# Nanobody design review: HMA domain-containing protein

The target is an HMA domain-containing protein from Pseudomonadota.

Target sequence: MIFFIIGALPNAIAWAQESTTTVIQVDGLSCPFCTYGLEKQLKKVVGVGSVSIDMKEGKATITMQQSVDDSVLRQAVEKAGFTARNISHR

Starting nanobody, numbered sequentially along the chain: DVQLQESGGGSVQAGGSLTLSCTASGLSHGIPLMGWYRQAPGKERELIATIDSDGDADYKDSVQGRFIITRDNTGDNTKSTVTLQMNRLKPEDTAVYYCNTVSALTKTETWGQGTRVTVSS

Predicted structure:
């Protein structure tokens, strides 16, 4: 009756919390239609899961399901009509 | 700066069709996202359809399958005309319809003058 089993649970839990989150600082977010347009362009990027936009802080927070170059994210922001200042991965 | 001119609209019986147009002129930063909102009497203005720079459209559920948004741009990208084809109209579609976009210069919304659509039962 072996119960040591399984420190595996801690490992399983640890990797389940490694969601990749990227925060993009965006200039010019000043209206609801602006945030809609930015969200739409970011969601077109392959590998982007969810998008959350904070208009007051000028941030787009995205979950990443696979690695995406910062240049692709910048291009999406520019296509929406805005400028990406910083891109931070977590 | 960008200017919007709407045309179309009017009165129609339920089940009928109407076409609205909106021309964005004075564009200097490519082809923008454009949208159609509507405001029914006593209600808030609501976004019902959009078309982006790639020509990709999205619709509110209440108009999906009945309304079709398309766009046609001048070759120099200084004007873009967006057309909203409204089919199988219902009395609930009665509203003032507004096109809008975001000015690349000011980063604020620019609105058309509003176009009345009346659908009688």
């Amino acid at each position: 009756m072996i119960f040591f089993i399984i420190g595996a649970l801690p490992n399983a839990i640890a990797w389940a919390q490694e969601s990749t989150t990227t925060v993009i600082q965006v200039d010019g977010l000043s209206c609801p239609f602006c945030t809609y347009g930015l969200e739409k362009q970011l969601k077109k990027v392959v590998g982007v899961g969810s998008v959350s936009i904070d208009m007051k802080e000028g941030k787009a927070t995205i979950t990443m399901q696979q690695s995406v170059d910062d240049s692709v994210l910048r291009q999406a922001v520019e296509k929406a009509g805005f400028t990406a200042r910083n891109i931070s991965h977590r | 700066d960008v200017q919007l001119q709407e045309s179309g609209g009017g009165s129609v019986q339920a089940g009928g069709s109407l076409t609205l147009s909106c021309t964005a002129s004075g564009l200097s930063h490519g082809i923008p996202l454009m949208g159609w909102y509507r405001q029914a009497p006593g209600k808030e203005r609501e976004l019902i359809a959009t078309i982006d720079s790639d020509g990709d459209a999205d619709y509110k559920d209440s108009v999906q399958g009945r309304f079709i948004i398309t766009r046609d741009n001048t070759g120099d990208n200084t004007k873009s005309t967006v057309t909203l084809q409204m089919n199988r109209l219902k009395p609930e579609d009665t509203a003032v319809y507004y096109c809008n976009t975001v000015s690349a210069l000011t980063k604020t919304e620019t609105w058309g003058q509003g176009t009345r659509v009346t659908v009688s039962s």

All structures and binding outcomes here come from computation rather than measurement.

## D52E, V102Q and E109V

In the starting design, the first reference, CDR2 residue D52 forms salt bridges with target K40 and K44. In CDR3, V102 touches target F33 and C34, and E109 touches target C31 and F33. The variant ranks far worse, with no reliable bound pose. Longer side chains at 52 and 102 may fit poorly, but no single mutation can be blamed.

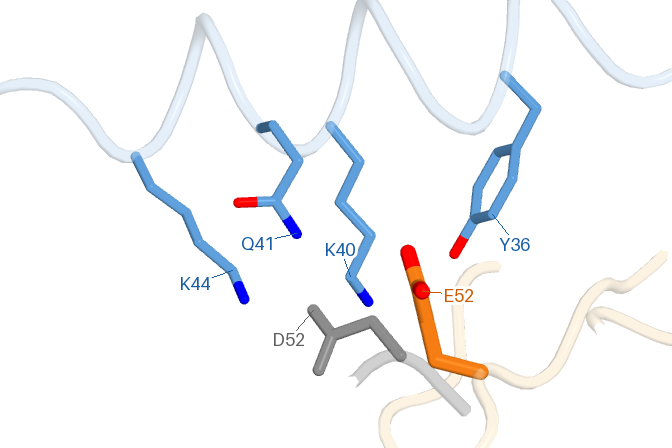
D52E near target K40 and K44, with the old side chain gray, the new one orange and target residues blue. Throughout, dashed lines are the polar contacts of just the one model drawn; the description keeps to bonds found in a majority of the models.

## S53A and V102I

Binder S53 in CDR2 grazes target Q41 and K79, while V102 rests on target F33 and C34. This pair comes out ahead in the prediction and becomes the reference. A53 now lies against target K79 and I102 keeps both partners, though binder T50 loses target F33. Extra nonpolar contact from either mutation could explain the gain.

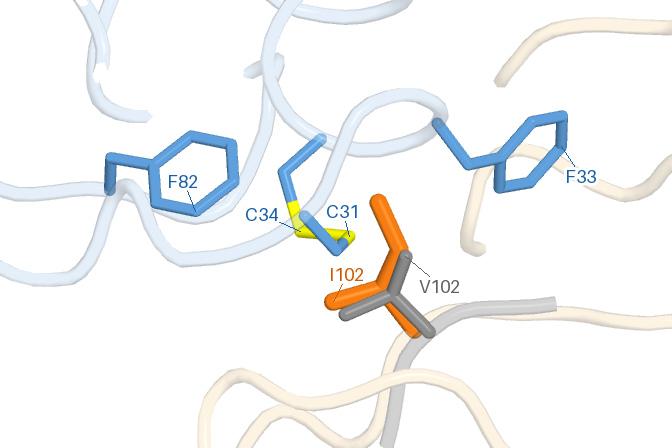
V102I among target C31, F33, C34 and F82.

## T50N and D52N

In CDR2, T50 hydrogen-bonds to target Y36 and lies against it, while D52 pairs with target K40 and K44. The variant is expected to be a far weaker binder and cannot be placed with confidence. Losing a negative charge beside two lysines is a plausible cause, as is disturbing the tyrosine contact.

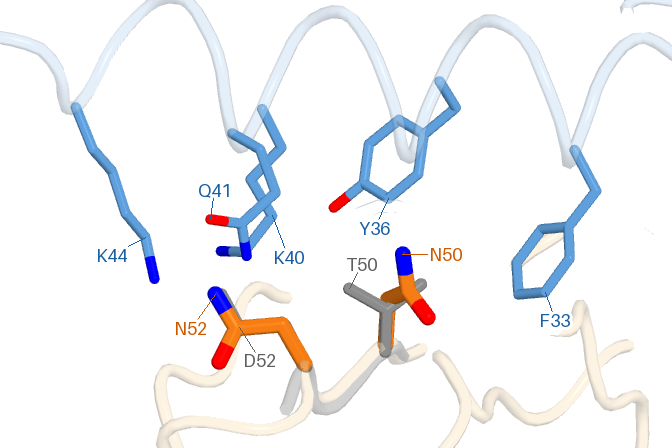
T50N and D52N laid onto the reference pose near target Y36, K40 and K44.

## D58W and N100L

CDR2 residue D58 hydrogen-bonds to target Y36 and forms a salt bridge with target K40; N100 in CDR3 touches target F33. Replacing both puts the variant far behind in the prediction, without a dependable pose. Tryptophan cannot keep the salt bridge, and either new side chain might crowd the interface.

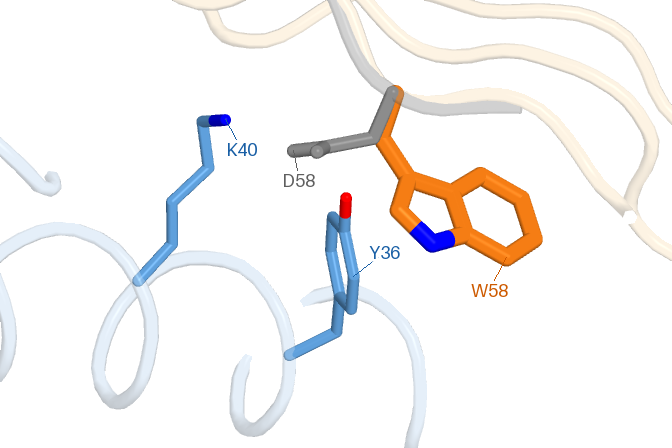
D58W on the reference pose beside target Y36 and K40.

## L33H

Binder L33 in CDR1 sits against target F33 and Y36. With histidine there, the design ranks far worse and no convincing complex emerges. This single mutation suggests that the two aromatic rings suit an aliphatic partner better than a flat, polar imidazole.

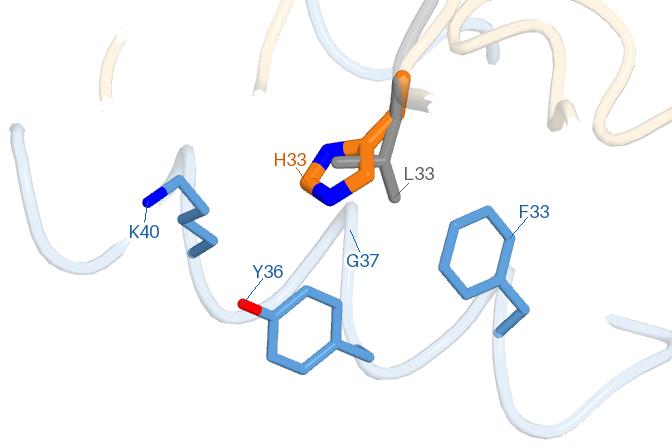
L33H overlaid on the reference pose near target F33 and Y36.

## G35L and D54P

G35 in CDR1 only brushes target F33, while D54 in CDR2 forms salt bridges with target K44 and K79. A much weaker binder is expected, and its pose is uncertain. Leucine may not fit where glycine sits, while proline removes a charge and restricts the loop; either could be responsible.

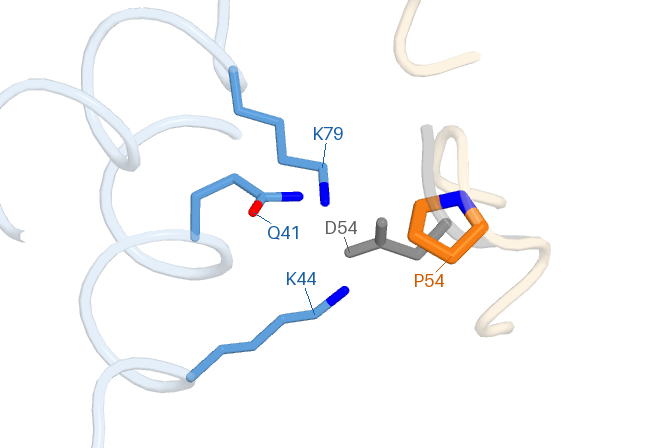
D54P on the reference pose near target Q41, K44 and K79.

## I102G

Binder I102 covers target F33 and C34. Removing its side chain leaves the variant far behind in the prediction. G102 hardly reaches either residue, binder E109 loses target F33, and binder T50 and K107 each lose a hydrogen bond. New contacts, including binder A104 on target F82, do not compensate. The position probably needs nonpolar bulk, and glycine may also loosen CDR3.

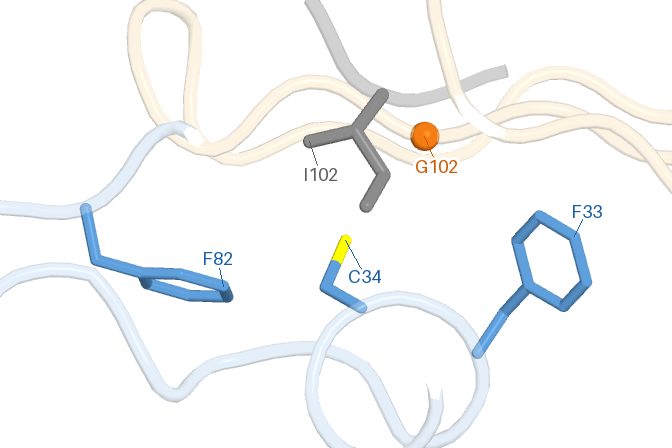
I102G beside target F33, C34 and F82.

## L33F, T101L and E109R

Binder L33 contacts target F33 and Y36. In CDR3, T101 skims target F33 and E109 lies against target C31 and F33. The combination ranks far worse and yields no trustworthy pose. Three larger side chains may overcrowd the target's phenylalanine, and the charge reversal could also matter.

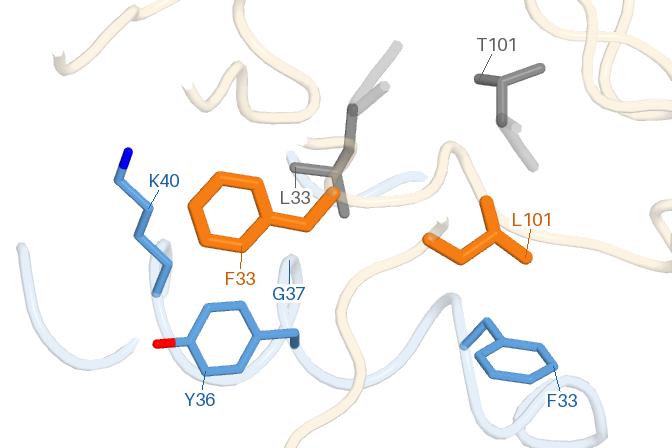
Binder L33F and T101L near target F33, Y36, G37 and K40.

## D58M, K107L and E109I

Binder D58 engages target Y36 and K40, and E109 touches target C31 and F33. K107 in CDR3 rests on target G28 and makes backbone-mediated hydrogen bonds with target S30 and G81. In the prediction this variant falls far behind, with no reliable placement. Nonpolar side chains probably cannot make up for the polar interactions removed.

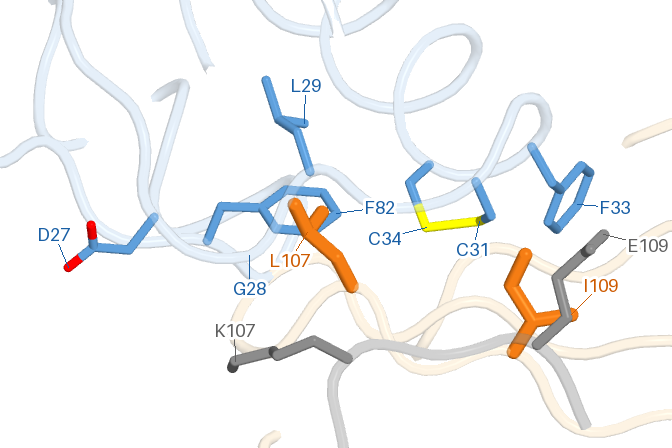
K107L and E109I on the reference pose near target G28, C31, F33 and F82.

## M34F

M34 in CDR1 makes only glancing contact with target F33. The variant ranks better and is carried forward as the reference. Binder F34 still hardly meets the target, but binder P32 now rests on target A80 and G81, and binder D56 gains a backbone hydrogen bond to target K40. The benefit looks indirect, perhaps from the ring adjusting how the loops sit.

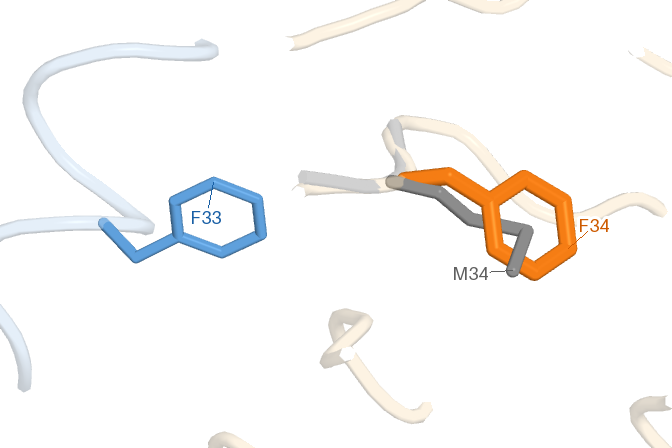
M34F beside target F33.

## L33V and N100S

Binder L33 and N100 both contact target F33, and L33 also reaches target Y36. Shortening both gives what is expected to be a far weaker binder, with no dependable pose. The smaller residues may leave the target's rings poorly covered, though their effects cannot be separated.

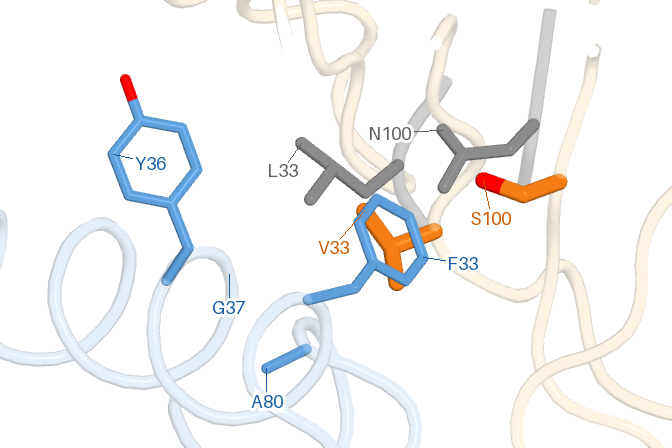
L33V and N100S near target F33, Y36, G37 and A80.

## P32K, L33A and E109G

In CDR1, P32 lies on target A80 and G81, and L33 on target F33 and Y36; binder E109 meets target C31 and F33. The variant ranks far worse, and the pose shifts. Binder K32 grazes target E78, A33 grazes target K79 through G81, and G109 has no lasting contact. Binder T50 also loses target Y36. Stripping side chains from around the aromatic pair may let the binder slide.

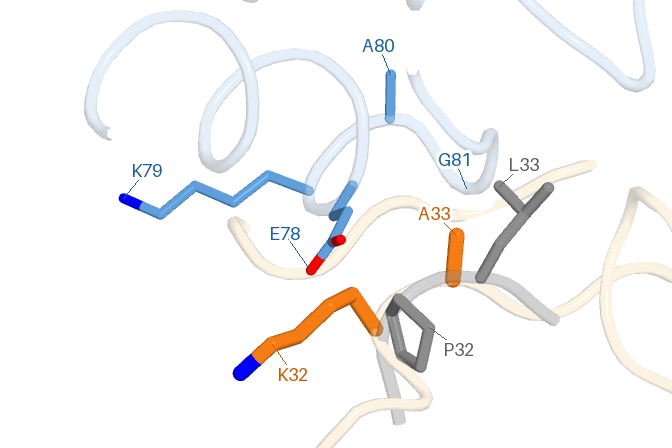
P32K and L33A near target E78 through G81, with the old binder laid onto the new pose.

## P32Q

This mutation replaces only the binder proline resting on target A80 and G81. It comes out behind in the prediction. Q32 loses both contacts and merely brushes target K79. A compact, rigid ring probably suits these small residues better than a flexible polar chain.

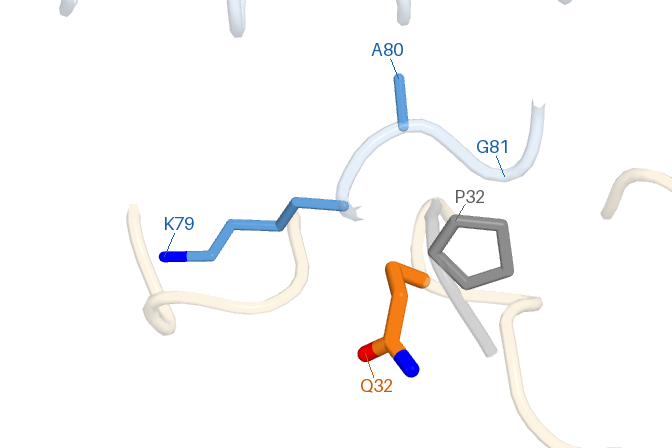
P32Q beside target K79, A80 and G81.

## I31F, I102T and K107R

I31 in CDR1 has no stable target contact. Binder I102 touches target F33, C34 and F82, while K107 touches target G28 and F82 and has a backbone hydrogen bond to target S30. The variant is expected to be a much weaker binder. Neither F31 nor R107 holds a target contact. T102 keeps target F33 and hydrogen-bonds to the backbone of target A80, but binder N100 and E109 lose target F33. Reduced CDR3 packing likely outweighs the added hydrogen bonding.

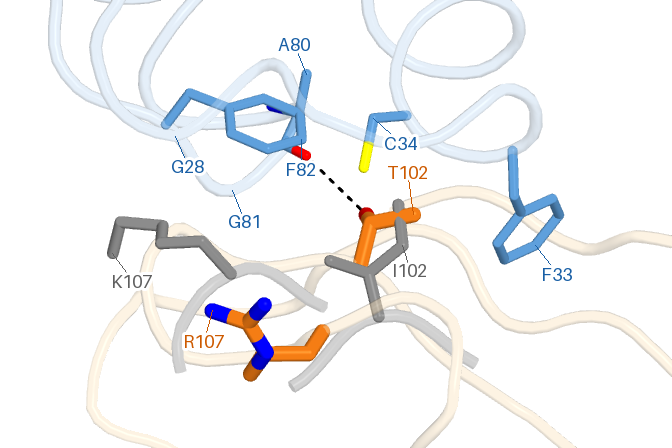
I102T and K107R near target G28, F33, A80 and F82.

## T101S, S103D and K107S

In CDR3, T101 skims target F33, S103 has no lasting contact, and K107 engages target G28, S30 and F82. The prediction puts this variant ahead, making it the reference. S101 and D103 remain as peripheral as their predecessors. S107 keeps target G28 and F82 and hydrogen-bonds to the backbone of target G81, while the S30 bond disappears and binder I102 loses target C34. Serine may fit this edge well, but the contacts do not clearly explain the gain or assign it to one mutation.

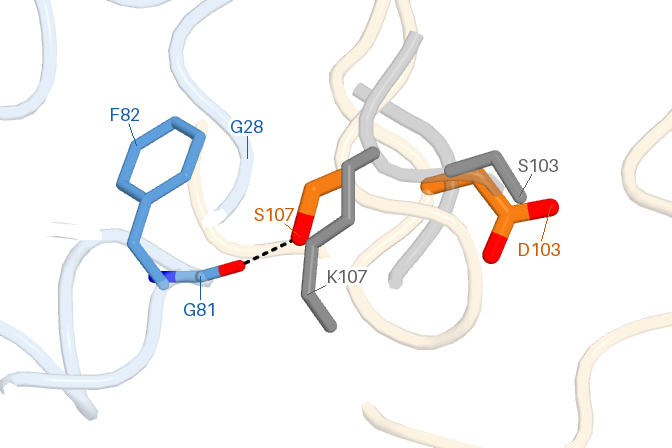
K107S and S103D near target G28, G81 and F82.

## A53S

Binder A53 has no steady contact in the current reference, and this mutation restores the starting serine. The two rank about the same, so alanine stays. S53 only grazes target K79. This hints that V102I drove the earlier paired gain, although the surrounding design has since changed.

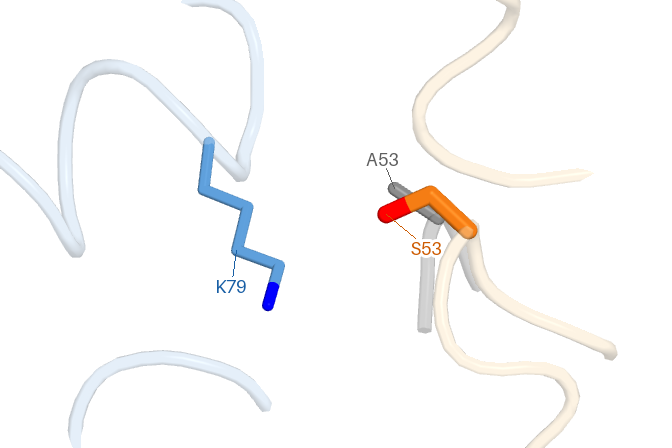
A53S beside target K79.

## P32K and L33A

Binder P32 covers target A80 and G81, and L33 covers target F33 and Y36; this time binder E109 is retained. The variant comes out far behind in the prediction, without a credible pose. The CDR1 pair is thus damaging even without E109G, probably because both nonpolar contacts are disrupted.

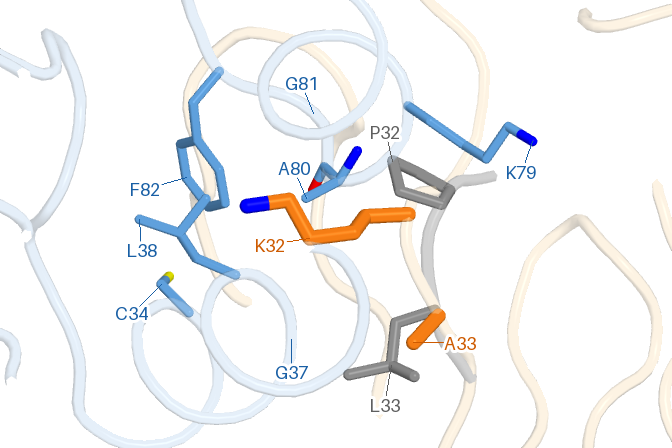
P32K and L33A on the reference pose near target K79, A80, G81 and F82.

## D58Y

Binder D58 forms a salt bridge with target K40. Tyrosine here ranks far worse and leaves the pose unresolved. Like the tryptophan and methionine tried in combinations, it is both larger and uncharged, so lost charge pairing, crowding or both may be the cause.

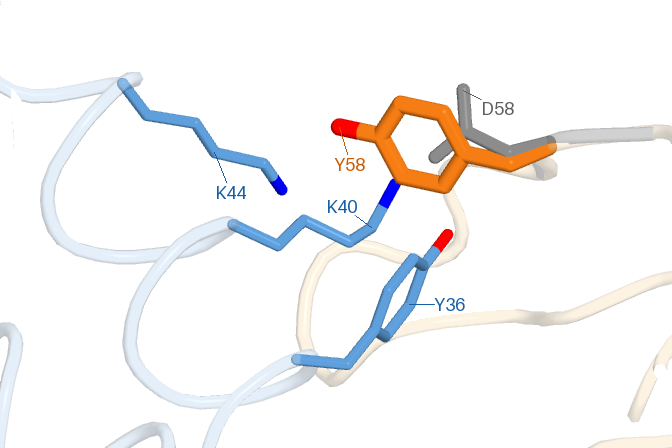
D58Y on the reference pose near target Y36, K40 and K44.

## I102R and E109R

Binder I102 lies against target F33 and F82, and E109 against target C31 and F33. A far weaker binder is expected from the two arginines, and no reliable complex is modelled. Long, positive side chains probably fit poorly against this largely nonpolar patch.

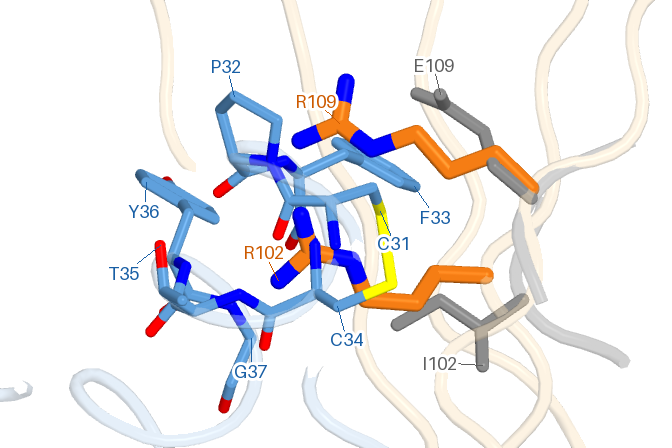
I102R and E109R on the reference pose near target C31, F33 and C34.

## What this target wants from a binder

The best design carries M34F, S53A, T101S, V102I, S103D and K107S. It ranks far better than the start, and its interface is predicted with confidence.

Final sequence: DVQLQESGGGSVQAGGSLTLSCTASGLSHGIPLFGWYRQAPGKERELIATIDADGDADYKDSVQGRFIITRDNTGDNTKSTVTLQMNRLKPEDTAVYYCNSIDALTSTETWGQGTRVTVSS

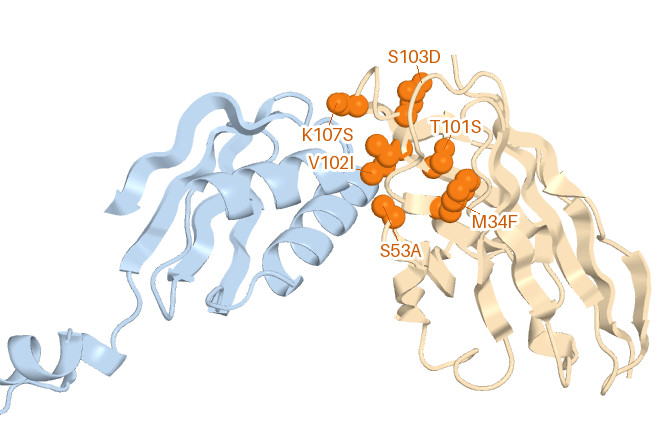
The final complex, with the target pale blue, the binder pale orange and side chains that differ from the start as orange spheres.

The predictions favor a close fit around target F33, supplied by binder L33, N100, I102 and E109 together with framework Y37 and L47. Binder L33 and T50 also hold target Y36. Medium-sized aliphatic residues do best at binder positions 33 and 102, namely leucine and isoleucine. T50, N100 and E109 change only alongside other mutations, so their individual importance is less certain.

They also favor negative charge facing target K40, K44 and K79, provided by binder D52, D54, D56 and D58. The evidence is most direct for D58, while D56 is never varied.

Along target A80 through F82, compact side chains appear to suit: proline at binder position 32 and, less certainly, serine at 107. Phenylalanine at binder position 34 helps despite little direct contact, and position 53 accepts alanine or serine.

The predictions argue against removing the CDR2 charges, shrinking binder residues 33 or 102, and placing polar or positive side chains at binder positions 32, 33 or 102.